Designing a nanobody against a RelE/ParE family toxin

Target sequence: MSLKWTRKAAADLDAIYDHYVVLIGPEKALKAVQDIVEQVKPLQQVANQGAGRPSEVPGVRTLTLERWPFSAPFRVKGKEIQILRIDRVEITP

Starting nanobody sequence: QVQLQESGGGLVQAGGSLRLSCTVSGRLPVMGTIGWFRQAAGKGREFVAAMSWQLGLTYHTDSVKGRFTISKDSAKNTMYLQMNSLKPEDTAVYYCAHRPRLGDYDTESDYTNWGQGTQVTVSS

In silico complex, binder last:
Amino acid sequence: MSLKWTRKAAADLDAIYDHYVVLIGPEKALKAVQDIVEQVKPLQQVANQGAGRPSEVPGVRTLTLERWPFSAPFRVKGKEIQILRIDRVEITP
Amino acid sequence: QVQLQESGGGLVQAGGSLRLSCTVSGRLPVMGTIGWFRQAAGKGREFVAAMSWQLGLTYHTDSVKGRFTISKDSAKNTMYLQMNSLKPEDTAVYYCAHRPRLGDYDTESDYTNWGQGTQVTVSS
């Protein structure tokens, strides 16, 4: 299976980097984005495609990421795993 | 200032392989993308493949998927395009180019720095 980052998901990574540059500096911001990418990569393997939970959109599952407050909606289309977005997760007490 | 130089083009028979190199000098933004575009005679320049420099994300247009592989050697500041199973339709001038963002990686007009190009000719 191939892993595809949509144009919107790639742009979400740009925005996440910009956000963290202001808060924690460029070195740590890059590490945050790298960690997000590394947590998504395992979806490329068929055994991991049941990860996350079903979303409101049919055929789309959402992987909640560790360490950073984001989730990754994804879908399987043909022989591709498509990363659709990297969305901020609202944290509720 | 980012500067790019392609090399590795040449004449090859259909079914053959070539590896193109794109050597990068200057400071690359950490969120930057290096892409390959190609232009056949009398046609517009089209997207082939791209790689995010620091993150290692790769992208390919459908017509080269499975045949072309993009990679890098960070120690040499060089990106590679490995082209296998070449077809006469792959004949073009190949350019590497840079943009400072990840999104819209296949949009030619967003690339701000371009190499001079290297000719690839695939004979039937």

The target is a RelE/ParE family toxin from a type II toxin-antitoxin system of Gammaproteobacteria. Its mostly helical site combines a hydrophobic patch (Trp5, Ala10, Leu13, Tyr17, Leu30, Val33 and Val37) with the charged residues Arg7, Asp14, Asp18 and Glu80. The nanobody meets it with all three binding loops, CDR1 to CDR3, and with framework residue Lys65.

None of these binders has been made or tested, so every structure and outcome is a computed prediction. Residues are numbered sequentially along each chain, not by an antibody scheme. Each step edits the current lead, meaning the best nanobody so far.

1. Is predicted binding gained or reduced with Leu55 to Pro and Leu102 to Ala? Greatly reduced. In CDR2, Leu55 rests against target Val33 and Gln34, whereas proline meets Val33 and Val37. In CDR3, Ala102 keeps the backbone hydrogen bond to target Asp14 but loses leucine's packing against Ala10, Leu13 and Asp14. Lost hydrophobic cover and proline's constrained backbone could each contribute. The starting design remains the current lead.

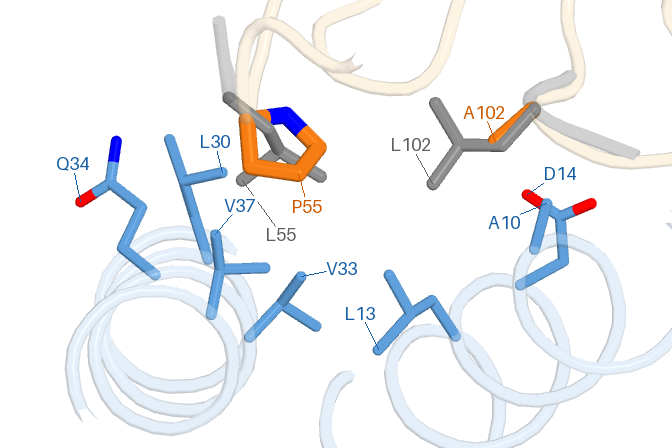
Leu55 to Pro and Leu102 to Ala, with old side chains gray, new ones orange, and target residues including Leu13, Asp14, Val33 and Gln34 blue. Here and below, any dashes link polar atoms that lie close in one sampled model; only those that persist from model to model count as bonds in the text.

2. Would you expect Arg101 to Pro to help this binder engage the target? No, it should hinder engagement severely. Arg101 in CDR3 forms salt bridges with target Asp14 and Asp18. Proline removes the positive charge and may distort the loop, but the variant cannot be placed reliably on the target, so its contacts are unknown. The edit is dropped.

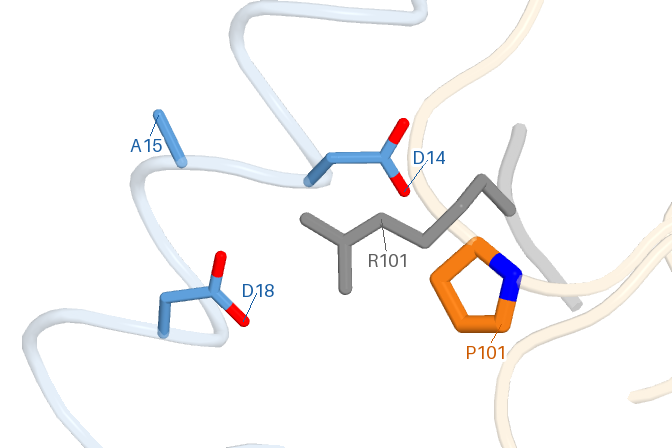
Arg101 to Pro near target Asp14, Ala15 and Asp18, with the variant laid onto the earlier design's pose.

3. Is the variant with Tyr59 to Ile and Asp106 to Asn predicted to hold the target more tightly? Seemingly not; its grip stays similar. Either side chain at binder position 59 only grazes target Trp5. Asn106 replaces the salt bridge to target Arg7 with a hydrogen bond and packing, which suggests that a neutral polar partner can serve there. Neither edit is kept.

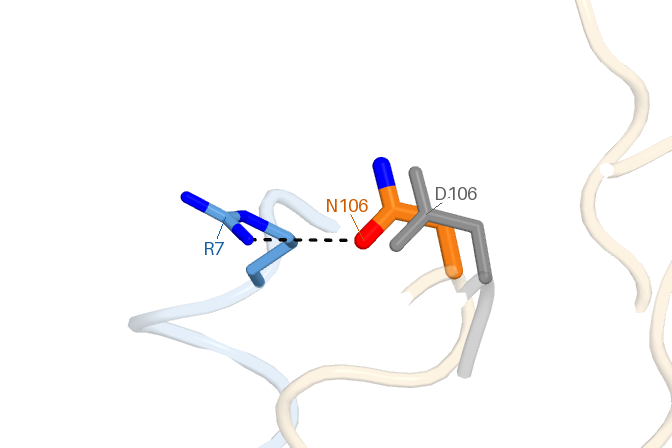
Asp106 to Asn beside target Arg7.

4. Is modelled binding gained or reduced with Arg101 to Phe and Leu102 to Ala? Reduced. Phe101 still lies against target Asp14 but cannot form arginine's salt bridges to Asp14 and Asp18. Ala102 again keeps only its backbone hydrogen bond, and binder Leu57 loses touch with target Val37. Charge pairing and hydrophobic packing disappear together, so their costs cannot be separated. The current lead stands.

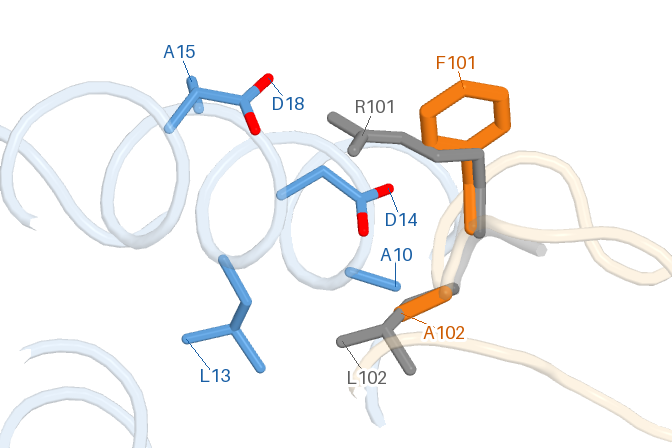
Arg101 to Phe and Leu102 to Ala near target Ala10, Leu13, Asp14 and Asp18.

5. Would you expect Val30 to Leu and Leu102 to Phe to help engagement? Yes, they should help. In CDR1, the longer leucine keeps valine's contacts with target Tyr17 and Leu30 and also reaches Pro26. Phe102 covers target Ala10 and Leu13 and retains the backbone bond to Asp14. Elsewhere, binder Met31 gains packing against target Asp14 and Val33, and binder Gln54 gains a backbone hydrogen bond to target Gln34, although binder Arg101 loses its bridge to Asp14. The larger side chains may fill the patch better, but neither can be credited alone. Both edits enter the current lead.

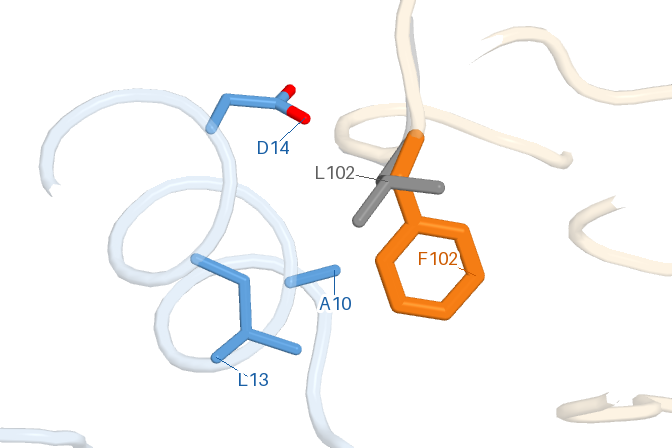
Leu102 to Phe beside target Ala10, Leu13 and Asp14.

6. Does the Leu55 to Asn variant hold on more tightly? Seemingly not; its predicted grip loosens sharply. Asparagine gives up leucine's packing against target Val33 and Gln34 for contact with Val37 and a backbone hydrogen bond to Lys41. Binder Leu30 also comes away from target Tyr17, Pro26 and Leu30. A polar amide probably suits this greasy surface poorly, and the disturbance appears to spread to CDR1. Leu55 stays.

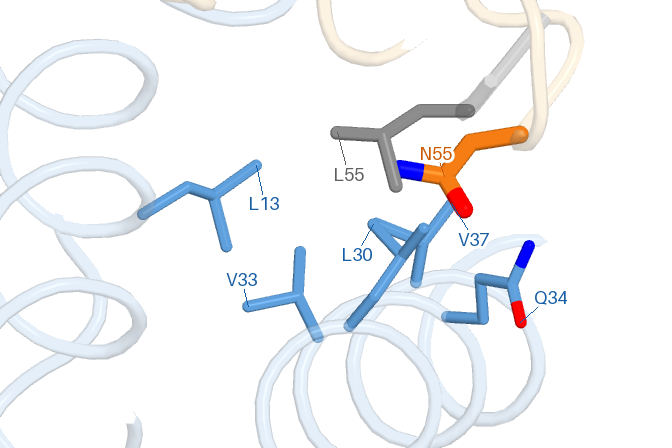
Leu55 to Asn among target Leu13, Leu30, Val33, Gln34 and Val37.

7. Is computed binding gained or reduced with Gln54 to His and Arg101 to Glu? Reduced, by a wide margin. In the current lead, Gln54 touches target Leu30 and bonds to Gln34, while Arg101 pairs with target Asp18. Glutamate would bring a negative charge toward Asp14 and Asp18, making repulsion plausible, but the variant has no dependable bound arrangement to inspect and histidine may share the blame. Both edits are discarded.

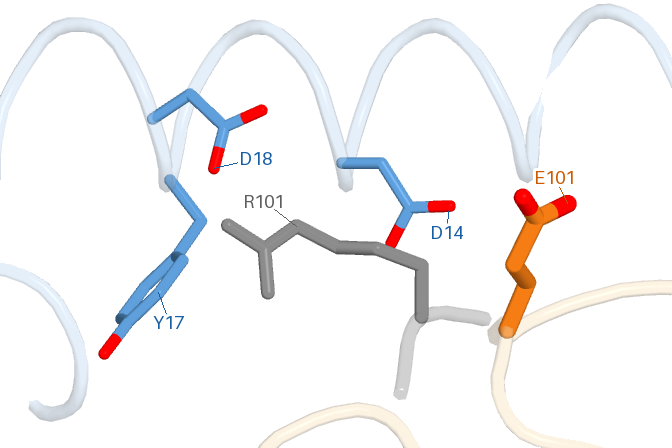
Arg101 to Glu with target Asp14, Tyr17 and Asp18.

8. Would you expect Leu57 to Phe and Tyr59 to Asn to help the binder engage? No, they should hinder it. Phe57 keeps leucine's contacts with target Trp5 and Val37 and adds Leu3 and Lys41. Asn59 trades packing against target Trp5 for a hydrogen bond to Lys4. However, binder Lys65 loses its salt bridge to target Glu80, and binder Leu30 and Arg101 both leave target Tyr17. The local gains seem to cost fit elsewhere, and the current lead is unchanged.

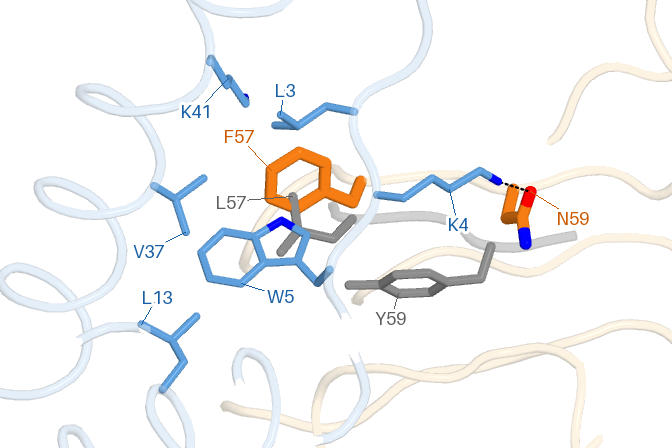
Leu57 to Phe and Tyr59 to Asn near target Leu3, Lys4, Trp5, Val37 and Lys41.

9. Does the variant with Leu57 to Ala and Asp106 to Gln hold the target more tightly? Seemingly not; its modelled grip loosens. Leu57's packing against target Trp5 and Val37 disappears, as does Asp106's salt bridge to target Arg7, and neither replacement makes a lasting contact. Alanine is probably too short, while glutamine, unlike asparagine in step 3, fails to stay with Arg7. Either loss could matter, and neither edit goes forward.

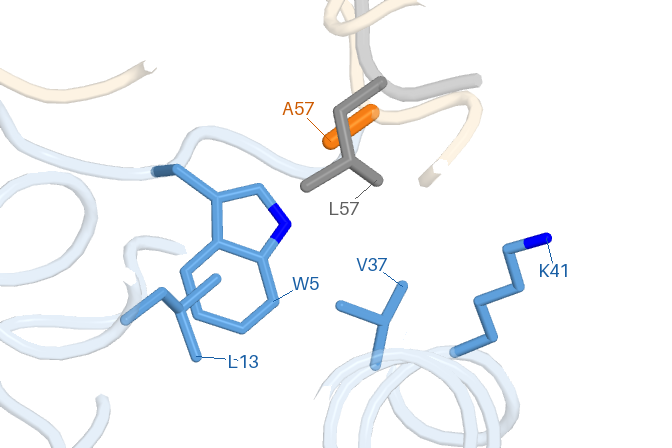
Leu57 to Ala with target Trp5, Leu13, Val37 and Lys41.

10. Is predicted binding gained or reduced with Tyr105 to Val? Reduced. Tyr105 in CDR3 hydrogen-bonds to the backbone of target Trp5 and leans on Ala10. Valine makes no persistent contact, presumably because it lacks tyrosine's reach and hydroxyl group. Binder Met31 also loses its packing against target Leu13. The current lead keeps Tyr105.

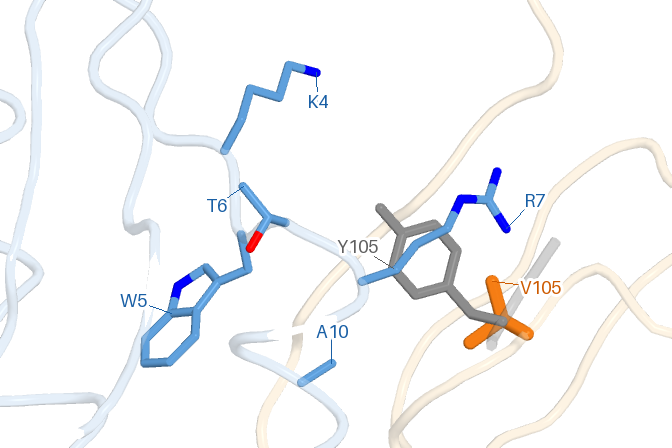
Tyr105 to Val near target Lys4, Trp5, Thr6, Arg7 and Ala10.

11. Is the variant with Met31 to Arg and Gln54 to Asn expected to hold on more tightly? Seemingly yes. Met31 in CDR1 lies against target Leu13, Asp14, Tyr17 and Val33. Arginine keeps the Tyr17 contact, forms salt bridges with Asp14 and Asp18, and hydrogen-bonds to the Asp14 backbone. Asn54 preserves glutamine's contacts with target Leu30 and Gln34, and binder Arg101 regains its bridge to Asp14. Better pairing with the acidic helix is the likeliest explanation, though the edits are not tested separately. Both join the current lead.

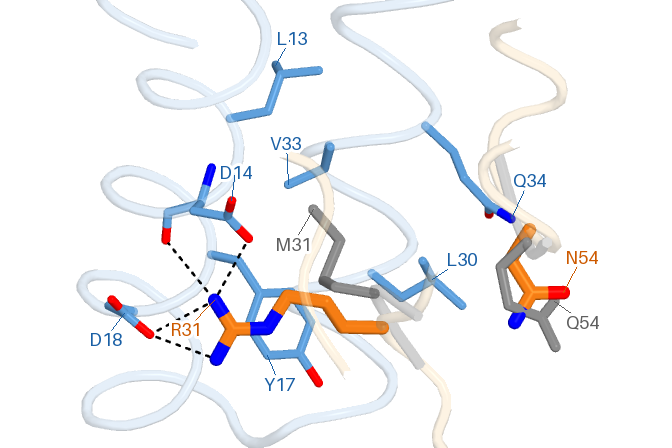
Met31 to Arg and Gln54 to Asn with target Asp14, Tyr17, Asp18, Leu30 and Gln34.

12. Would you expect Arg101 to Leu to help engagement? No, predicted engagement seems unaffected. Leucine still rests against target Asp14, but the salt bridges from this position to Asp14 and Asp18 vanish. The earlier replacements of Arg101 all fare worse in designs carrying Met31, so binder Arg31 may now supply the charge these aspartates need. The edit is not adopted.

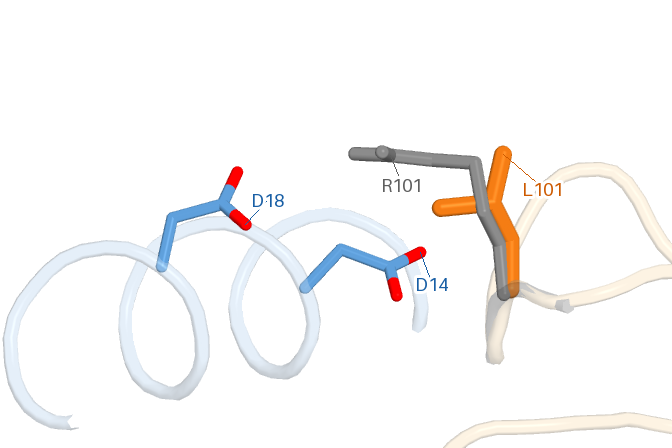
Arg101 to Leu beside target Asp14 and Asp18.

13. Is computed binding gained or reduced with binder Leu30 to Phe and Leu55 to Phe? Strongly reduced. Phe30 still touches target Leu30 but loses Pro26 and Glu27. Phe55 keeps target Val33, Gln34 and Val37 and spreads onto target Leu30. Meanwhile, binder Asn54 loses its hold on target Leu30 and Gln34, and binder Arg31 loses its bond to the Asp14 backbone. The rings may crowd their neighbours out of position. Both leucines stay.

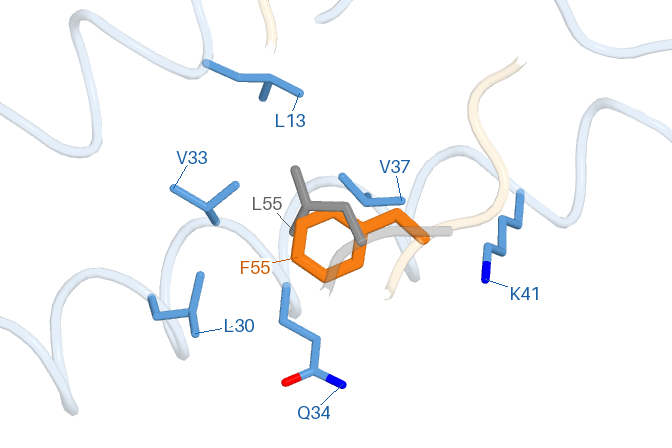
Leu55 to Phe among target Leu30, Val33, Gln34, Val37 and Lys41.

14. Would you expect Arg31 to Lys and Leu55 to Phe to help this binder engage? No, they should hinder it greatly. Although positive, Lys31 keeps only the packing against target Tyr17 and none of arginine's bonds to Asp14 and Asp18. Phe55 adds contact with target Leu30 and a backbone hydrogen bond to Lys41, but binder Leu30 loses target Pro26, Glu27 and Leu30. Phe55 is common to this setback and the previous one, making it a suspect without isolating it. Neither edit is kept.

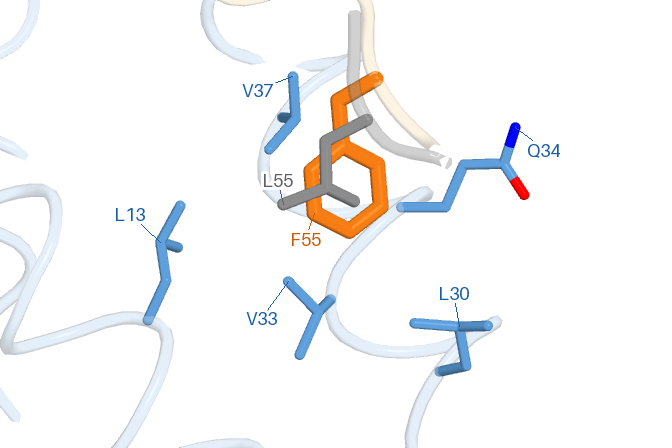
Leu55 to Phe with target Leu13, Leu30, Val33, Gln34 and Val37.

15. Does the Asp110 to Leu variant hold on to the target more tightly? Seemingly yes, as modelled. Neither side chain at this CDR3 position stays in contact with the target, so the contacts do not explain the gain. An indirect effect on loop shape or overall charge is possible. Leu110 becomes part of the current lead.

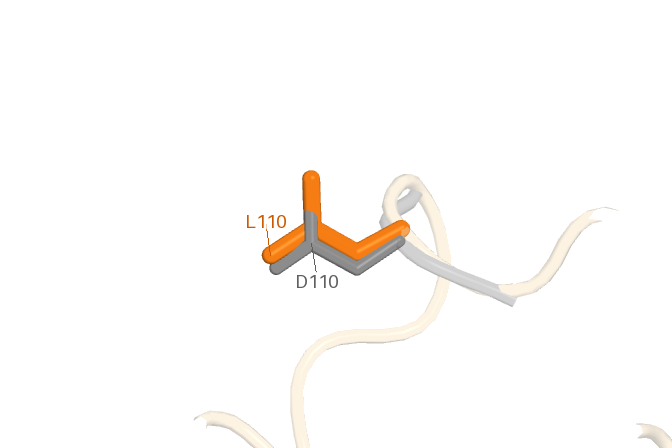
Asp110 to Leu, with no target residue near enough to be drawn.

16. Is predicted binding gained or reduced with Arg31 to Phe and Tyr59 to Phe? Heavily reduced. Phe31 lies against target Asp14 and Tyr17 but cannot reproduce arginine's salt bridges or hydrogen bond. Phe59 settles against target Trp5, which tyrosine only brushes. Binder Phe102 loses packing against target Asp14 and Tyr17, and binder Leu30 parts from target Leu30. The missing charge at position 31 seems the likelier cause. The current lead stands.

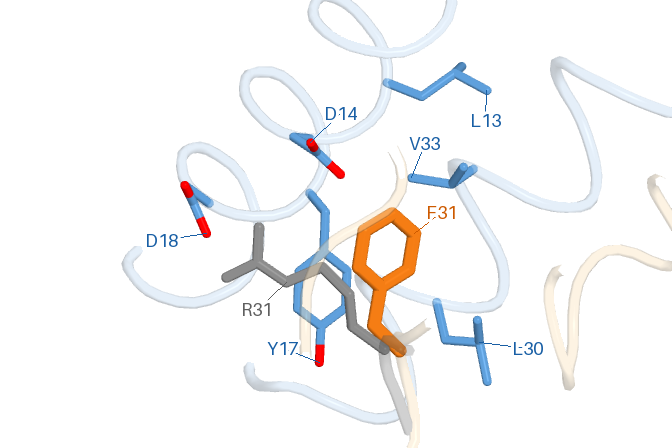
Arg31 to Phe near target Leu13, Asp14, Tyr17 and Asp18.

17. Would you expect binder Leu30 to Pro and Arg101 to Gly to help engagement? No, modelled engagement is about the same. Pro30 keeps target Leu30 but loses Pro26 and Glu27. Gly101 gives up the salt bridges and only skims target Asp14, while binder Tyr59 gains packing against target Ala10. As in step 12, Arg101 appears dispensable with Arg31 present. Neither edit is carried forward.

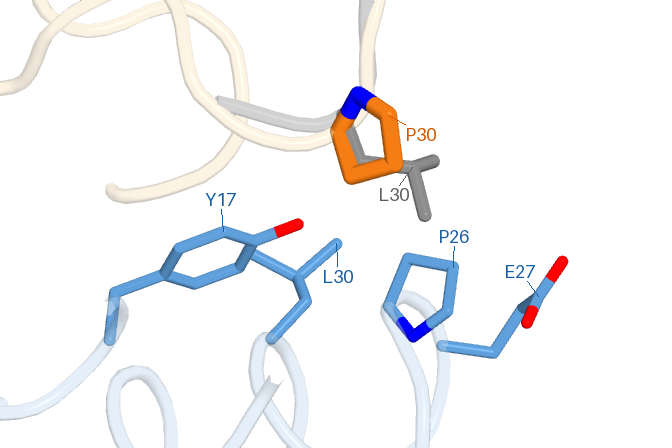
Binder Leu30 to Pro with target Tyr17, Pro26, Glu27 and Leu30.

The best design overall comes from step 15 and carries Val30 to Leu, Met31 to Arg, Gln54 to Asn, Leu102 to Phe and Asp110 to Leu. It is predicted to bind far better than the starting nanobody, and its interface is modelled with confidence.

Final nanobody sequence: QVQLQESGGGLVQAGGSLRLSCTVSGRLPLRGTIGWFRQAAGKGREFVAAMSWNLGLTYHTDSVKGRFTISKDSAKNTMYLQMNSLKPEDTAVYYCAHRPRFGDYDTESLYTNWGQGTQVTVSS

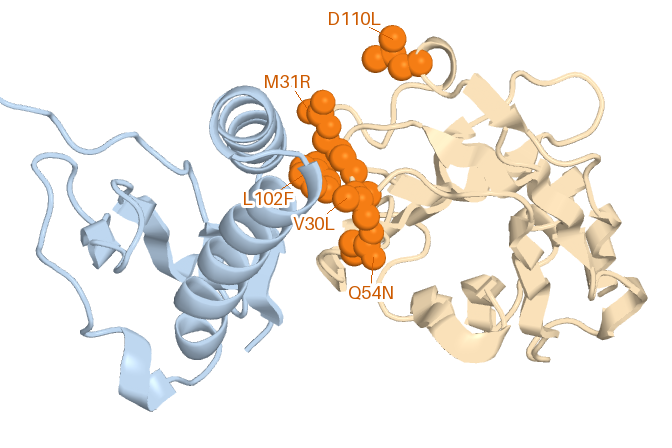
The whole final complex, with the target pale blue, the binder pale orange, and side chains that differ from the start as orange spheres.

Against this target, the predictions favor a positive charge facing its Asp14 and Asp18, beside well-fitted hydrophobic packing. Arginine at binder position 31 supplies the charge, and position 101 then tolerates leucine or glycine. The packing comes from binder Phe102 over target Leu13, Tyr17 and Val33, and from leucines at binder positions 30, 55 and 57, which cover target Leu30, Val33, Val37 and Trp5. Backbone hydrogen bonds from binder Asn54, Phe102 and Gly103 support this core. Around it, the favored binder keeps Tyr105, Lys65 opposite target Glu80, and aspartate or asparagine at 106 opposite target Arg7. Leu110 is favored too, without any evident contact.

The predictions argue against asparagine at binder position 55, proline at 101 and valine at 105. On the less certain evidence of paired edits, they also discourage glutamate at 101, lysine or phenylalanine at 31, alanine at 57 or 102, proline at 55, and phenylalanine in place of the leucines at 30, 55 and 57.